# Replacements in a minibinder against an Imm1 family immunity protein

The target is an Imm1 family immunity protein from Kineosporia.

Target sequence: MTSTPSEASSATGRNGGGRRSPLMLQWSRDESSGMPLEALVADRSELAAVLARIQAQAGQEGIGSMVHVWAPGTLHDVGPGPQEPEVHIETVIGDPAGAGLRWLGEVDALQAFNPDRIAPQGPITFDNCGNADEFPPSVFRLTLTDVQDILTEYLETGNRTATLAWTSLAFMGDPEP

Starting binder: MTAEELMALLDQSRARAKAIVRRAGKYGLEPKNREVFEANYDRALAALEALEERGVLPPEEIEAHRAELEEVREKLDAL

All structures and binding effects here are computed predictions, not measurements.

## Arg16Glu/Tyr27Leu

In the binder's first helix, Arg16 forms a salt bridge with target Asp95 and touches Ile124 and Thr125. Binder Tyr27 lies against target Arg29 and Glu31, hydrogen-bonding to the Arg29 backbone. Applied to the starting binder, our first reference, these replacements are predicted to disfavor binding and are dropped.

No reliable pose emerges. Glu16 may repel target Asp95, but neither replacement is tested alone.

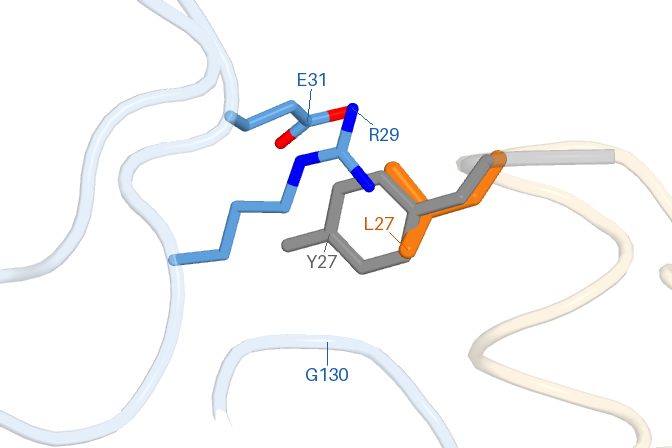
Tyr27Leu overlaid on the reference pose, with the old side chain gray, the new one orange, and target Arg29, Glu31 and Gly130 blue. Dashes in these pictures mark polar contacts in a single prediction; some don't hold up in repeat predictions, and the text doesn't count them.

## Ala15Gln/Arg22Tyr

Also in the first helix, Ala15 grazes target Gly62, and binder Arg22 hydrogen-bonds to the backbone of target Glu61. The prediction: a worse binder, so the reference stays.

The new pose is too uncertain to interpret, though losing a positive charge near an acidic residue could contribute.

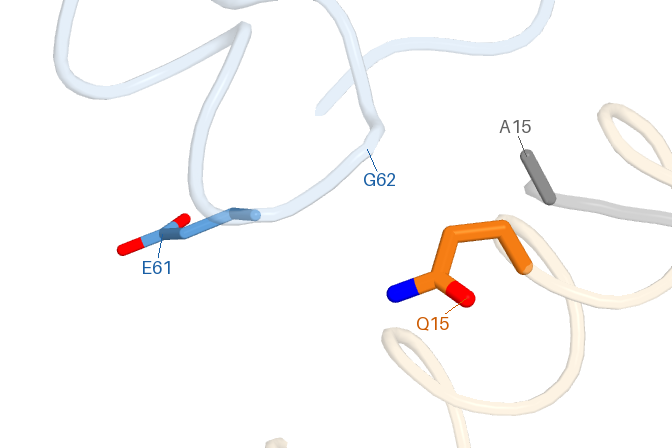
Ala15Gln with target Glu61 and Gly62.

## Arg16Asn/Asn33Leu

Binder Arg16 pairs with target Asp95, while Asn33, in the binder's second helix, hydrogen-bonds to the backbone of target Ala132. Predicted affinity is about maintained, and the pair is not kept.

Asn16 bonds to the backbone of target Pro123 and touches Thr125; binder Leu33 rests against target Ala132. Contacts also shift elsewhere, with binder Val36 leaving target Thr125 and Ala132. Gains and losses may cancel.

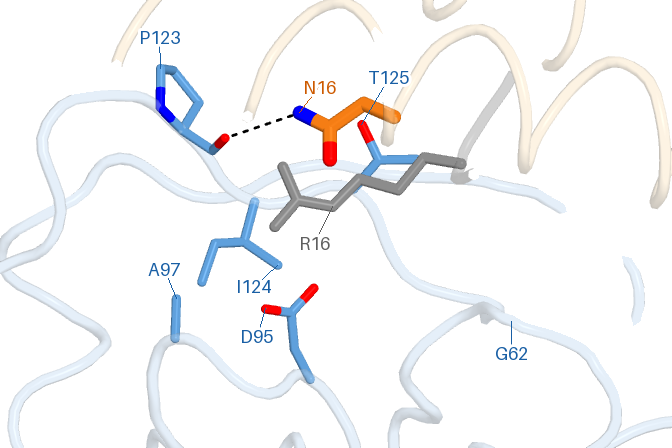
Arg16Asn with target Asp95, Pro123, Ile124 and Thr125.

## Asp77Glu

Asp77, in the binder's third helix, makes no lasting target contact. Applied to the reference, Asp77Glu is computed to be binding-neutral and is set aside. Glu77 likewise stays off the interface and keeps the same charge, which probably explains the result.

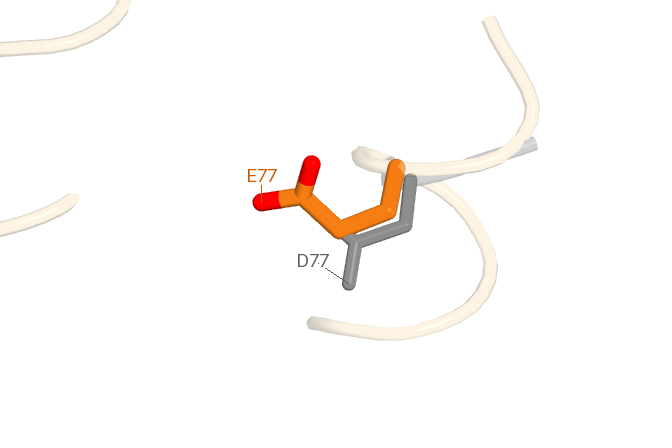
Asp77Glu, with no target residue near enough to draw.

## Tyr27Phe

This replacement removes the hydroxyl from binder Tyr27, which touches target Arg29 and Glu31 and bonds to the Arg29 backbone. The prediction: a far better binder, which becomes the reference.

Phe27 keeps the packing without the hydrogen bond, and binder Arg22 gains a salt bridge to target Glu61. Perhaps the hydroxyl's bond did not repay the cost of shedding water.

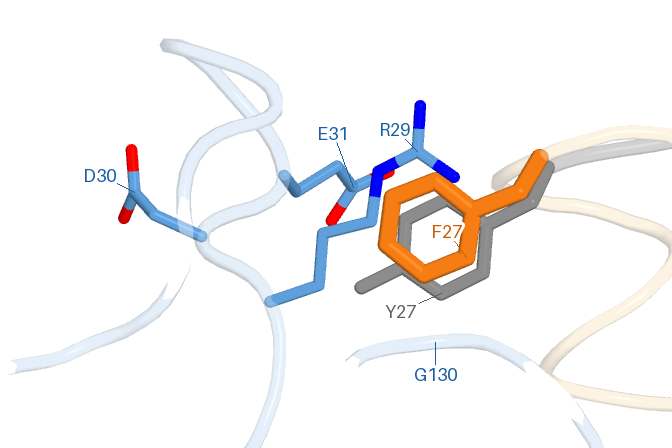
Tyr27Phe with target Arg29, Asp30, Glu31 and Gly130.

## Lys26Gly

Lys26, late in the binder's first helix, leans against target Glu31. With glycine there, predicted affinity worsens, and the reference stands.

Gly26 has no persistent target contact. Both the missing side chain and glycine's tendency to loosen helices could be responsible.

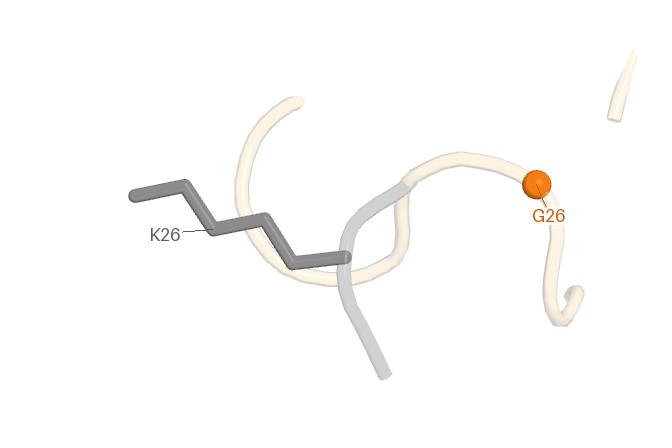
Lys26Gly with the old binder overlaid on the new pose and no target residue near enough to draw.

## Ala19Asn/Lys26Tyr

Along the binder's first helix, Ala19 and Lys26 touch target Ile63 and Glu31, respectively. Applied together, these replacements are predicted to favor binding, and both enter the reference.

Asn19 still meets Ile63 and adds hydrogen bonds to the side chain and backbone of target Glu61. Tyr26 keeps the Glu31 contact, and binder Arg23 gains a bond to the backbone of target Arg29. The added bonds plausibly help, but the credit cannot be divided between the replacements.

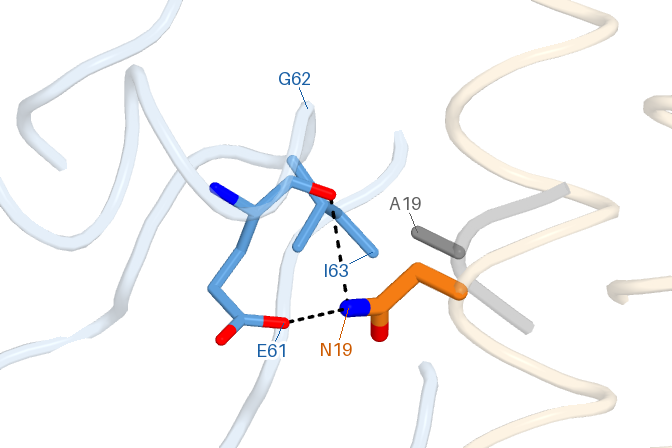
Ala19Asn with target Glu61, Gly62 and Ile63.

## Gln12Trp

Gln12, earlier in the binder's first helix, rests against target Pro96. The prediction for tryptophan: a far worse binder, which is discarded.

The binder cannot be placed reliably. Aromatic rings often stack well on proline, but this one may be too bulky for the space.

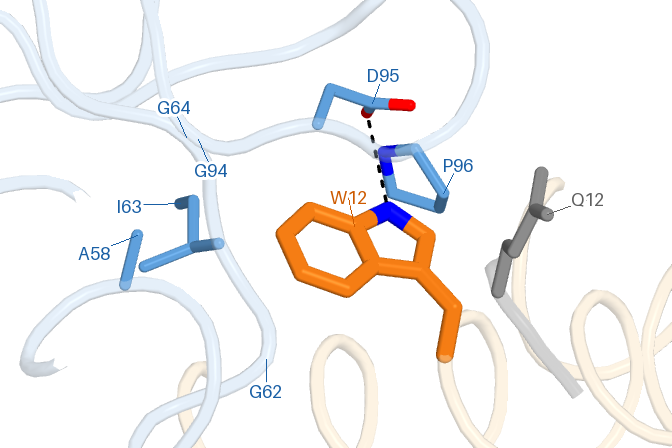
Gln12Trp with nearby target residues including Ile63, Asp95 and Pro96.

## Asp77Glu in the current reference

Binder Asp77 still lacks a steady target partner. With glutamate, predicted affinity is again about maintained, and the reference is unchanged.

Glu77 remains unengaged. Binder Arg23 gains a salt bridge to target Glu31, showing that an extra modelled contact need not bring an improvement.

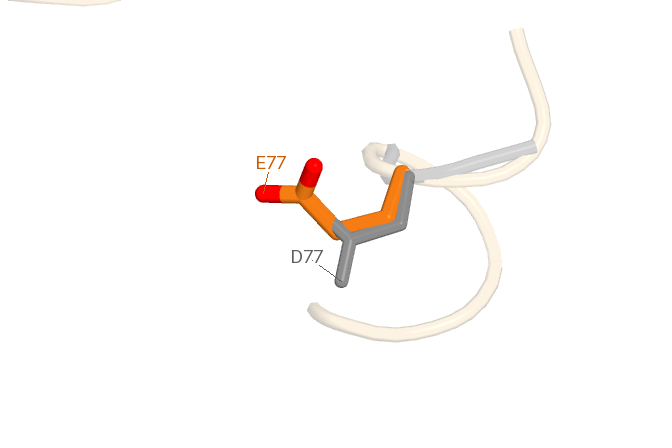
Asp77Glu, with no target residue within drawing distance.

## Asn33Ser

Binder Asn33 now touches and hydrogen-bonds to target Asn131, besides bonding to the Ala132 backbone. Applied to the reference, Asn33Ser is predicted to favor binding and is carried forward.

Ser33 keeps only the Ala132 bond. Binder Arg23 gains a hydrogen bond to target Ser28 and a salt bridge to Glu31, and binder Phe27 reaches target Gly130, while binder Gln12 eases away from target Pro96. A smaller side chain may let the helices settle more favorably.

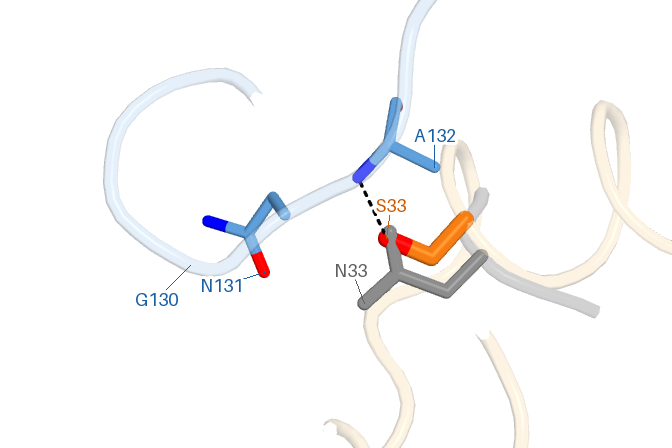
Asn33Ser with target Gly130, Asn131 and Ala132.

## Asn19Lys

Binder Asn19 hydrogen-bonds to target Glu61 and touches Ile63. The prediction for lysine: a far worse binder, so Asn19 stays.

No dependable pose results. Lysine's charge might seem to suit Glu61, but alanine and asparagine both fit here, suggesting that its length is the problem.

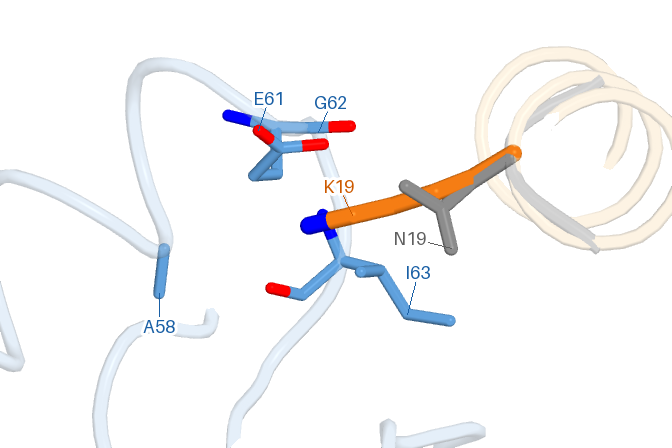
Asn19Lys overlaid on the reference pose, with target Ala58, Glu61, Gly62 and Ile63.

## Gln12Ile/Phe27Arg

Binder Gln12 now only brushes target Pro96, whereas binder Phe27 sits against target Arg29, Glu31 and Gly130. With both replaced, predicted affinity worsens greatly, and the design is dropped.

The binder adopts a different pose, where its Ile12 skims target Gly105, Asp108 and Ala109 and its Arg27 finds no steady partner. Losing the ring may remove an anchor, although Ile12 could also be responsible.

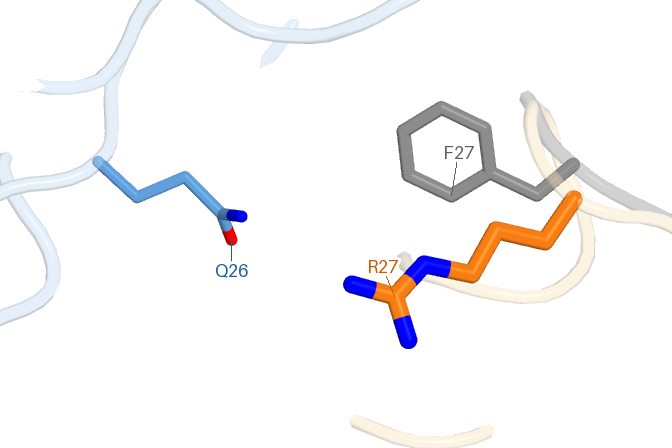
Phe27Arg with the old binder overlaid on the new pose, beside target Gln26.

## Val36Ala

Val36, in the binder's second helix, nestles against target Thr125, Ala132 and Asp133. Applied to the reference, Val36Ala is predicted to disfavor binding strongly and is rejected.

Its placement is uncertain, but alanine probably leaves unfilled the space that valine's branches occupy against the target's strands.

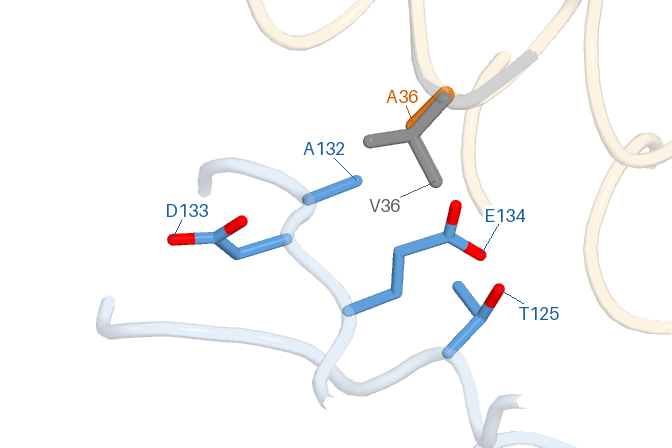
Val36Ala overlaid on the reference pose, with target Thr125, Ala132, Asp133 and Glu134.

## Gln12Arg

Binder Gln12, in light contact with target Pro96, is replaced on its own. The prediction: a far worse binder, leaving the reference in place.

There is no trustworthy pose, and so slight a contact does not explain the loss. Arginine and tryptophan are both larger than glutamine, so crowding is one possibility.

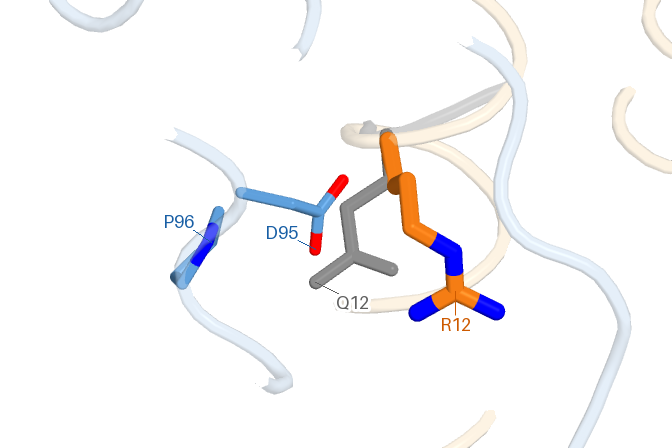
Gln12Arg overlaid on the reference pose, with target Asp95 and Pro96.

## Arg43Ile

Arg43, in the binder's second helix, forms a salt bridge with target Glu134. With isoleucine, predicted affinity worsens sharply, and arginine is retained.

The new contacts cannot be assigned. Isoleucine is short and uncharged, so losing the salt bridge is the likely cost.

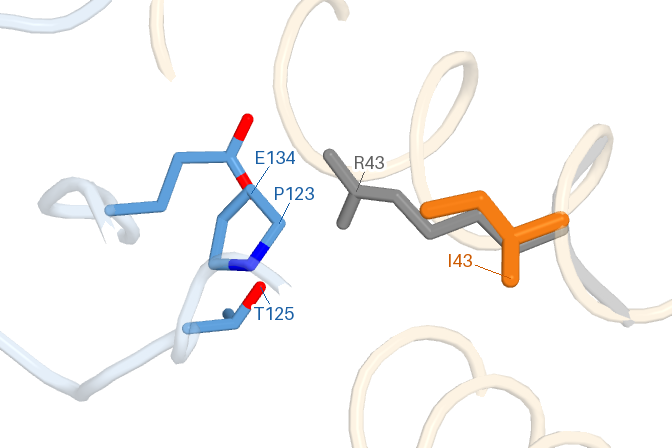
Arg43Ile overlaid on the reference pose, with target Pro123, Thr125 and Glu134.

## Ala19Asn/Lys26Tyr/Tyr27Phe/Asn33Ser

The best design overall carries these four replacements. It is predicted to bind far better than the start, with a confidently modelled interface.

Final binder: MTAEELMALLDQSRARAKNIVRRAGYFGLEPKSREVFEANYDRALAALEALEERGVLPPEEIEAHRAELEEVREKLDAL

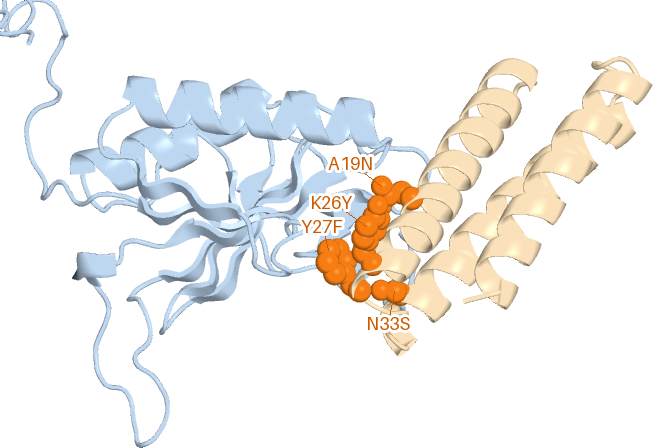
The final complex, with the target pale blue, the binder pale orange, and side chains that differ from the start as orange spheres.

The predictions favor a binder that meets this acidic surface with its first two helices. On the first, they favor phenylalanine at 27 against target Arg29, Glu31 and Gly130. They also favor, as a pair, compact Asn19 bonding to target Glu61 and Tyr26 covering target Glu31. Binder Arg16, Arg22 and Arg23 supply complementary charge, though Arg16 can give way to asparagine when accompanied by Leu33.

On the second helix, they favor a small hydrogen-bonding serine at 33 beside target Ala132, valine's branched bulk at 36 against the target's strands, and a positive arginine at 43 facing target Glu134. They are indifferent between aspartate and glutamate at binder position 77, and argue against tryptophan or arginine at 12, lysine at 19, glycine at 26, alanine at 36 and isoleucine at 43.